User: The target is a Knr4/Smi1-like domain-containing protein, and the site is a surface formed mostly by loops. The binder is a nanobody.

Target sequence: MNSVHEIIEKIHNEWEIEPKKAIQRGMECPFPLQCSLNLKSKIYPQIPQVLLPKVLENFYTVSNGADLFKDQEYGQWGLKLYSIEEVIFASKIYKSNRNNDALQSDLIIGEFYGDSDLLLVRCDPNSDDYGSIFVVLPIDQRQDWYIVANTFQEFISKFYETQGDKFWEP

Starting nanobody: EVQLVESGGGLVQPGGSLRLSCAASGFFIGFSSISWVRQAPGKGLEWIGRIRRLGTIKYNPSLKSLVTISRDNSKNTLYLQMNSLRAEDTATYYCARPIEGSPFKFYWGQGTTVTVSS

Modelled complex:
Amino acid sequence: MNSVHEIIEKIHNEWEIEPKKAIQRGMECPFPLQCSLNLKSKIYPQIPQVLLPKVLENFYTVSNGADLFKDQEYGQWGLKLYSIEEVIFASKIYKSNRNNDALQSDLIIGEFYGDSDLLLVRCDPNSDDYGSIFVVLPIDQRQDWYIVANTFQEFISKFYETQGDKFWEP
Amino acid sequence: EVQLVESGGGLVQPGGSLRLSCAASGFFIGFSSISWVRQAPGKGLEWIGRIRRLGTIKYNPSLKSLVTISRDNSKNTLYLQMNSLRAEDTATYYCARPIEGSPFKFYWGQGTTVTVSS
């Protein structure tokens, strides 16, 4: 499995220069997609009372946030990976809004354009699900959310390989 | 520009059926999550159901037996089939698409009114 650094380098070389057509599930997307990285704004992530999984730390030391496979034309597709400041803010809002089923160790690391879904990482080092990646469906119960990868490295690798497809959806 | 235009409402007798349409423009309906929502006179909004990009549908459990959501991507159109209509189903029916990953911001249509009465 490619490292996070290797995947980000491929994204930089292949998807950042200009929008281009993606192939998802064997079909051309009707709109071009583009990635935008934040390579000049690297950061050593510090989030109070949170132990970030190592592979997620590695992402932030390369890029403090990103737009991945974003539909520049219609705004209906793509993943925004939050900067660390945005992670802190969004995670507080998420926990305030879902005090019935949010876990203290949940961390919101992104949002999907044209959708209400959020990207979540589990940050309890004592849990079997430490580092697992979930897609939050905000109007659904927690049990209906997608578990999309066991690590951020697995997630970003699959997301790159599928050219920004929501590969977790049936 | 994003537009949603509902149609197919009207007067229908109790026990009747009706199919509503939501014509979308300015985006591709097959790449969005879209909901049907209704508002009875003098009441708040009631969520009916949502179709996701690849066709997975979730319904309000209290309405699940009465409605069917479907989509025709070639016409960029969403449908709501309603059966066994009752007076309490009288409402304005809207389709709605979320904006920028926010559960609180939506593109809305103008709505189409269904009246169930003898």

How do they fit together?

Model: The nanobody's CDR1 lies on a hydrophobic patch around target P30, F31 and W77, while CDR2 meets acidic residues, including target D115, D117 and D140. Numbering is sequential along each chain, not an antibody scheme. Structures and outcomes are computed, not measured, with each effect drawn from comparing predicted interfaces. Each design is built on and compared with the template, the best sequence so far.

User: What do R53K and K58H do together in CDR2?

Model: Binder R53 rests on target W77, and binder K58 forms salt bridges with target D140 and D144. The pair is expected to hurt, so the template stays. The model cannot place this design reliably. Mostly uncharged histidine may give up the salt bridges, but neither substitution is tested alone.

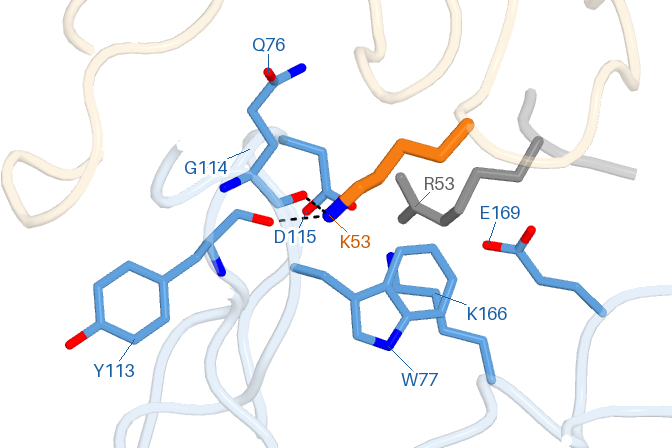
Binder R53K is shown with the old side chain in gray, the new one in orange, and target residues, including W77, D115 and E169, in blue. Dashes in these pictures mark polar contacts in a single prediction; the description keeps to bonds found in a majority of the models.

User: What about S102D in CDR3?

Model: Binder S102 only grazes target S116. The substitution is predicted to be neutral and is not kept. Aspartate just brushes target E111, apparently trading one marginal contact for another.

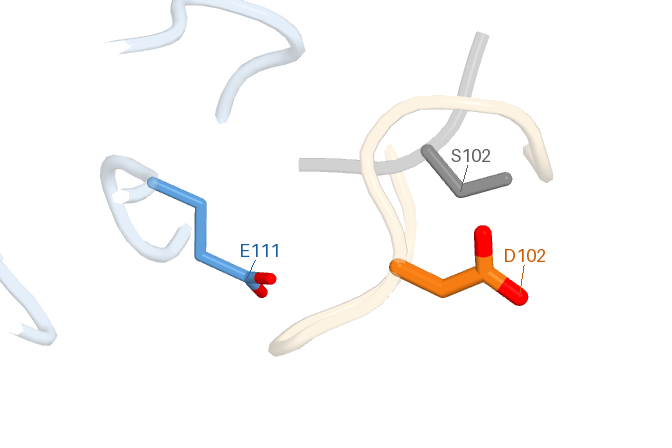
Binder S102D appears beside target E111.

User: And R97L, in the same loop?

Model: Binder R97 lightly contacts target G75, Q76 and G114. With leucine, the design is far less likely to bind, by the model, and is dropped. No dependable pose emerges, and arginine's faint contacts do not explain so large an effect.

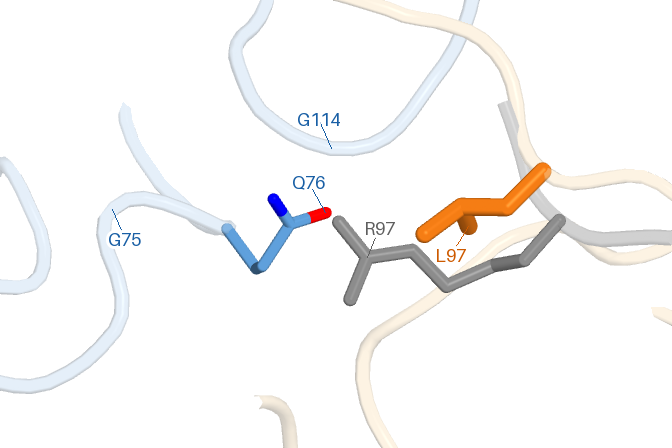
Binder R97L is shown with target G75, Q76 and G114.

User: How do F27M and F28I fare in CDR1?

Model: Binder F27 skims target Y74 and Q76. Binder F28 lies against target P30, F31 and Y74, and its backbone hydrogen-bonds to target Q76. The pair is predicted to be beneficial, and this design becomes the template. Both new residues preserve those contacts, while binder S32 switches its hydrogen bond from target Q76 to the backbone of target G114. Less bulk may let the loop settle better, though neither substitution can be credited alone.

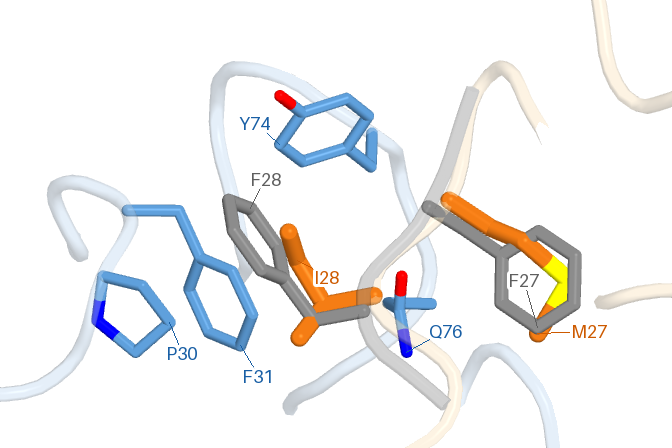
Binder F27M and F28I appear with target P30, F31, Y74 and Q76.

User: What happens with K58Y?

Model: Binder K58 sits against target D140 and pairs with its charge and that of D144. Tyrosine is expected to hurt, so lysine stays. The new residue hydrogen-bonds to target Y146 but loses both salt bridges, suggesting that this acidic spot prefers a positive partner.

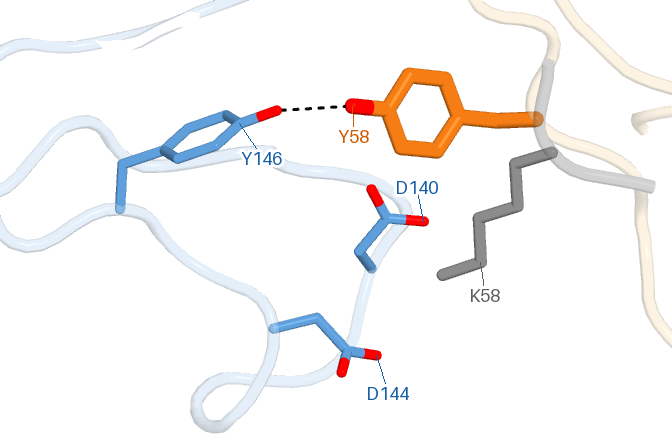
Binder K58Y is drawn with target D140, D144 and Y146.

User: Suppose the binder takes F31I and L54I.

Model: Binder F31 nestles against target P30, F31 and W77, with a backbone hydrogen bond to target Q76. Binder L54 leans on target R25. The combination is predicted to be strongly deleterious and is discarded. Binder I31 contacts only target F31 and Q76, without the backbone bond, and binder I54 moves to target E169 and P170. Salt bridges from binder R52 to target D115 and binder R53 to target D165 also disappear. Losing the ring probably leaves the hydrophobic patch poorly covered, although L54I may contribute.

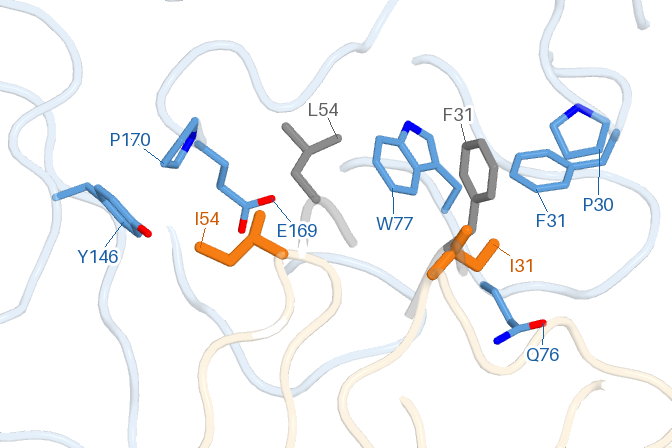
Binder F31I and L54I appear with target residues including P30, F31, W77, E169 and P170.

User: What does R52Y do?

Model: Binder R52 forms salt bridges with target D115, D117 and E169, while lying near the positive target K166. The model makes the tyrosine design less likely to bind, and the template is unchanged. The ring rests on target E169, and binder S33 and T56 gain hydrogen bonds to target D115 and the P170 backbone, respectively. These seemingly cannot replace a positive charge within an acidic cluster.

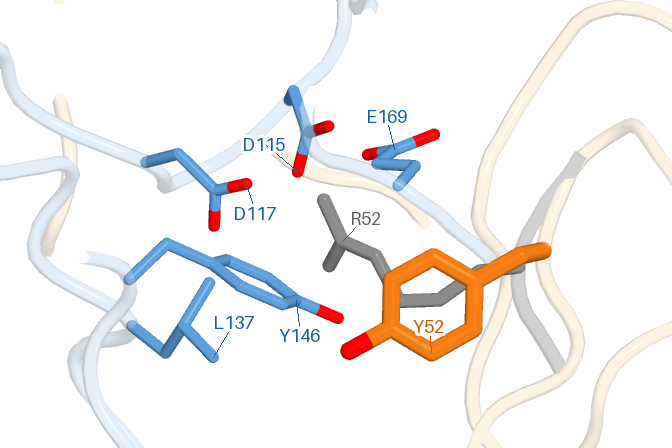
Binder R52Y is shown with target residues including D115, D117 and E169.

User: And binder F31W?

Model: The phenylalanine covers target P30, F31 and W77 and bonds through its backbone to target Q76. Tryptophan is expected to help and enters the template. It retains these contacts and also reaches target Q24 and C29. The larger ring likely covers the patch more fully, outweighing the lost links from binder S32 to target G114 and binder R50 to target D140.

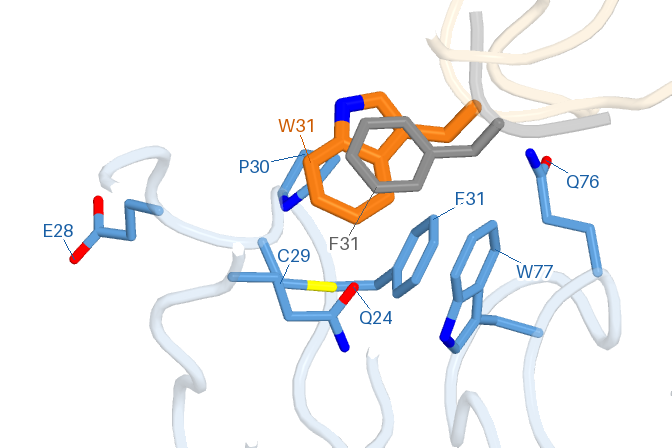
Binder F31W is drawn with target residues including Q24, C29, P30, F31 and W77.

User: What about W31Y together with R97L?

Model: Binder W31 spans that wider patch, while binder R97 grazes target Y74, G75, Q76 and G114. The pair is predicted to be deleterious and is not adopted. Tyrosine holds target P30, F31 and W77 but loses Q24, C29 and the bond to Q76, and leucine makes no lasting contact. The smaller ring may be responsible, but R97L is already expected to hurt alone in the starting design.

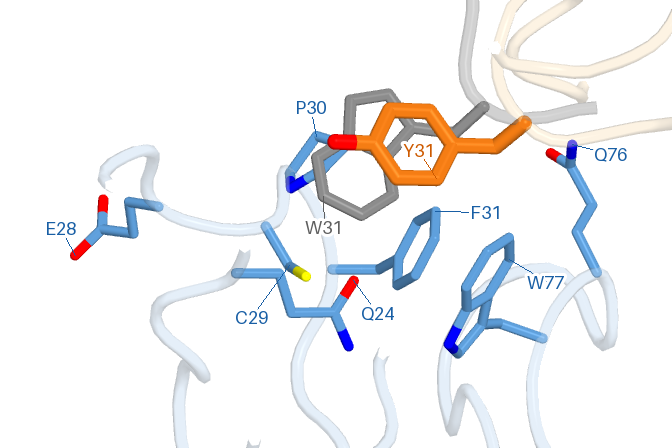
Binder W31Y appears with target residues including Q24, C29, P30, F31 and W77.

User: How does W31V fare?

Model: The tryptophan contacts target Q24, C29, P30, F31 and W77. Valine is expected to hurt greatly, so tryptophan remains. Valine touches just target P30, F31 and Q76 and lacks the backbone hydrogen bond. It is probably too short to bridge the patch.

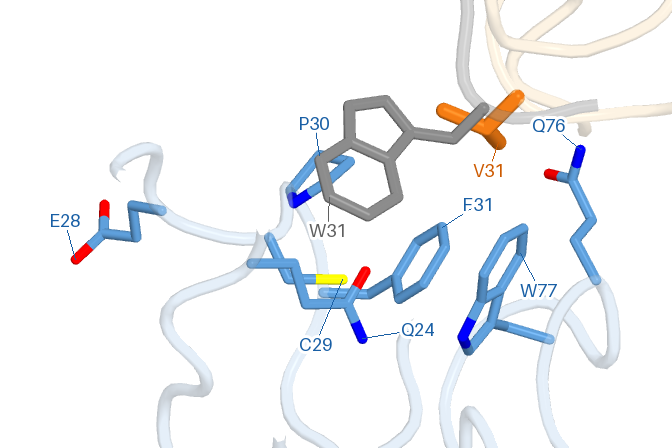
Binder W31V is shown with target residues including P30, F31, Q76 and W77.

User: And W31I?

Model: This replaces the same broadly packed tryptophan. By the model, the design is far less likely to bind, and it is set aside. Isoleucine reaches only target F31 and Q76, and binder I28 comes away from target P30. Hydrophobicity alone appears insufficient here, where a broad, flat ring fits better than a branched chain.

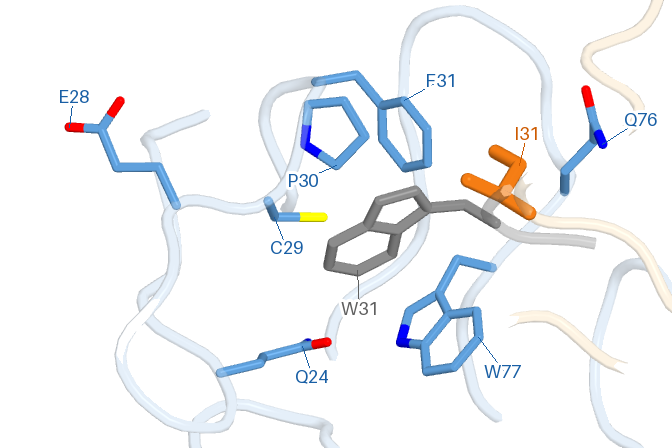
Binder W31I is drawn with target residues including P30, F31 and Q76.

User: What if M27I accompanies W31V?

Model: Binder M27 brushes target Y74 and Q76, and binder W31 covers the hydrophobic patch. These substitutions are predicted to be strongly deleterious, leaving the template as it is. The pose is too uncertain to read, but M27I evidently does not compensate for valine.

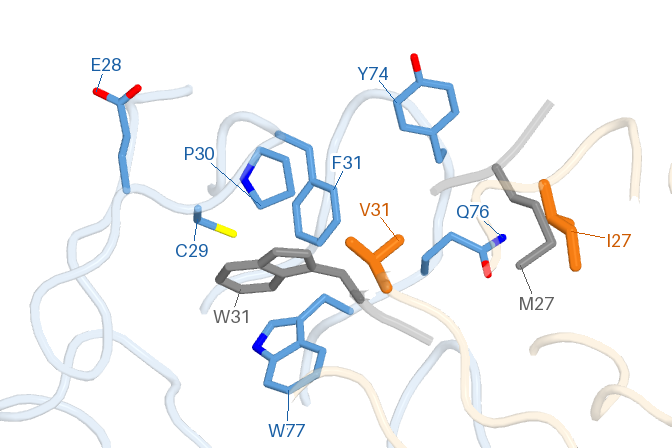
Binder M27I and W31V appear with target residues including P30, F31, Y74 and W77.

User: What do I28Q and R53Y do?

Model: Binder I28 lies against target P30, F31 and Y74. Binder R53, though near the positive target R25, rests on target W77, hydrogen-bonds to Q24 and forms a salt bridge with D165. The pair is expected to hurt severely and is dropped. Glutamine keeps only target Y74 and loses the backbone bond to target Q76. Tyrosine contacts target F31 and W77 without arginine's polar links, and binder W31 loses target C29. Reduced hydrophobic contact and lost charge pairing could both matter.

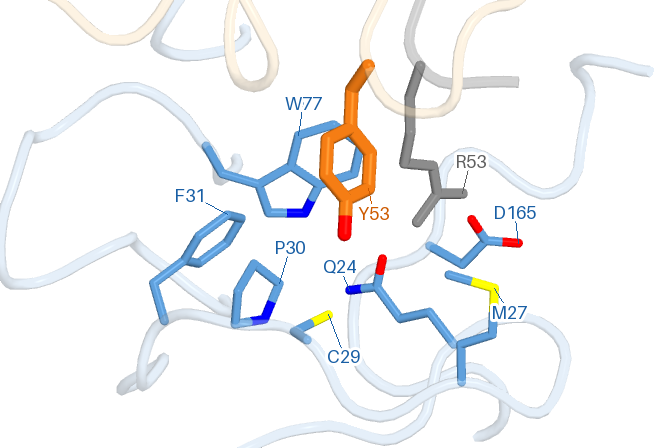
Binder R53Y is shown with target residues including Q24, F31, W77 and D165.

User: How about S32D with L54T?

Model: Binder S32 now just skims target Q76, and binder L54 rests on target R25. This design is less likely to bind, by the model, and is not kept. Aspartate sits against target G114, while threonine only grazes target R25, E169 and P170. Placing a negative charge near the acidic loop, losing leucine's packing, or both may explain it.

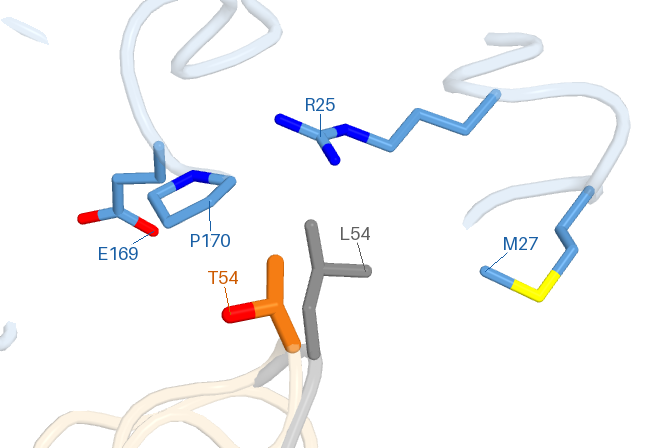
Binder L54T is drawn with target R25, M27, E169 and P170.

User: And M27F with P98R?

Model: Binder M27 lightly touches target Y74 and Q76, and binder P98 fits against target G114, D115 and S116. The pair is predicted to be deleterious, so the template holds. Phenylalanine makes the same light contacts. Arginine keeps target D115 and S116 but loses G114 and forms no salt bridge. Proline's rigidity may help shape CDR3, though the return of phenylalanine could also be costly.

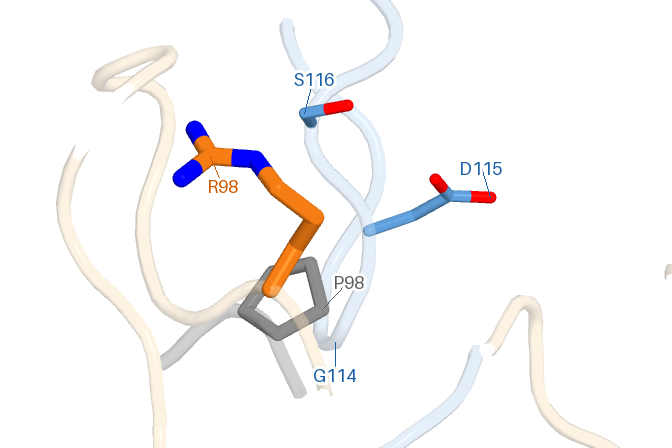
Binder P98R appears with target G114, D115 and S116.

User: What does S102L do?

Model: In this template, binder S102 makes a backbone hydrogen bond to target E111. Leucine is expected to help and is carried forward. It settles against target A90, I93 and Y94 on a helix and L118 on a strand. Binder I99 gains a backbone-to-backbone hydrogen bond with target G114, and binder R50 regains its salt bridge with target D140, although binder E100 nears the like-charged target E111. Burying this second hydrophobic patch may contribute, as may the repositioned loop.

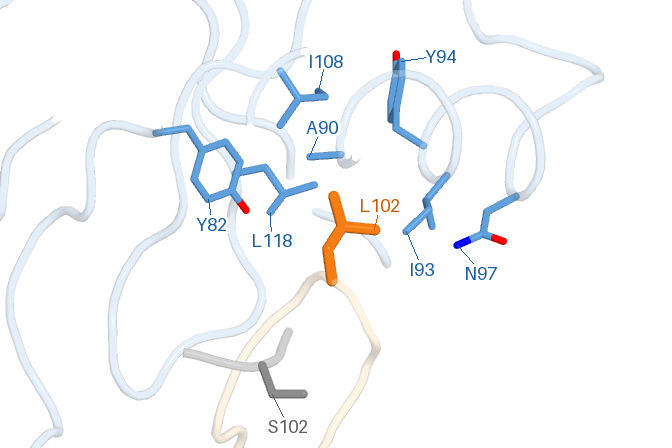
Binder S102L is shown with the old binder laid onto the new pose, beside target residues including A90, I93, Y94 and L118.

User: What happens with R97N?

Model: Binder R97 still only brushes target Y74, G75, Q76 and G114. Asparagine is expected to make little difference, and arginine is retained. The new residue has no consistent target contact, while binder T56 gains a hydrogen bond to the target P170 backbone. Positive charge thus seems dispensable here. The position may tolerate polar residues better than leucine, but those comparisons use different templates.

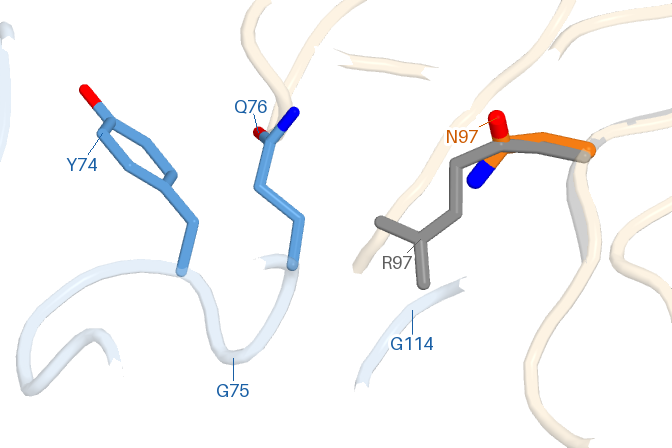
Binder R97N is drawn with target Y74, G75, Q76 and G114.

User: And L102G?

Model: Binder L102 contacts target A90, I93, Y94 and L118. Glycine is predicted to be neutral, so the template keeps leucine. The hydrophobic contacts vanish and binder F104 leaves target S116, but binder G101 and G102 form backbone-to-backbone hydrogen bonds with target D115 and S116, respectively. Glycine's flexibility plausibly allows backbone pairing that offsets the lost packing.

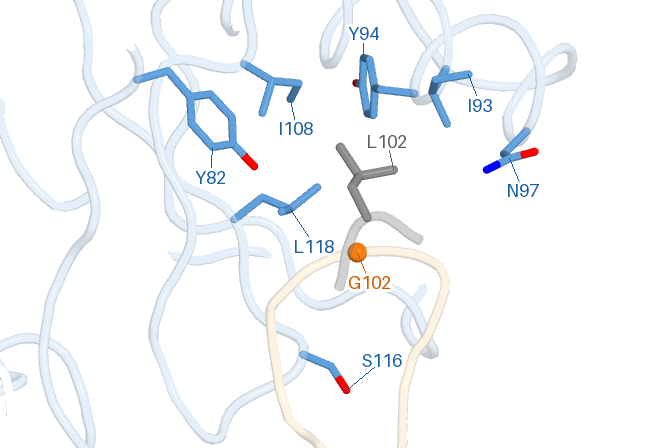
Binder L102G appears with target residues including I93, Y94, S116 and L118.

User: Which design is best overall?

Model: It carries F27M, F28I, F31W and S102L. By the model, it is far more likely to bind than the starting nanobody, and its interface is predicted with confidence.

Its sequence is: EVQLVESGGGLVQPGGSLRLSCAASGMIIGWSSISWVRQAPGKGLEWIGRIRRLGTIKYNPSLKSLVTISRDNSKNTLYLQMNSLRAEDTATYYCARPIEGLPFKFYWGQGTTVTVSS

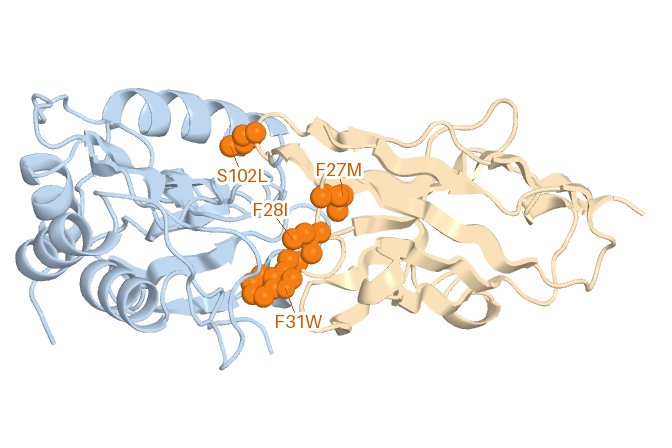
The whole final complex shows the target in pale blue and the binder in pale orange, with side chains that differ from the start as orange spheres.

User: What does this target want from a binder?

Model: The predictions most clearly favor a large aromatic at binder position 31, with tryptophan covering the patch around target P30, F31 and W77. They also favor positive charges at binder 52 and 58, facing target D117 and E169 on one side and D140 and D144 on the other. At binder 102, leucine against the target helix and glycine pairing through its backbone do about equally well.

Paired substitutions give less certain support to binder M27 with a hydrophobic I28, and to keeping binder S32, R53, L54 and P98. The predictions argue against valine or isoleucine at binder 31, tyrosine in place of the charges at 52 or 58, and leucine at 97.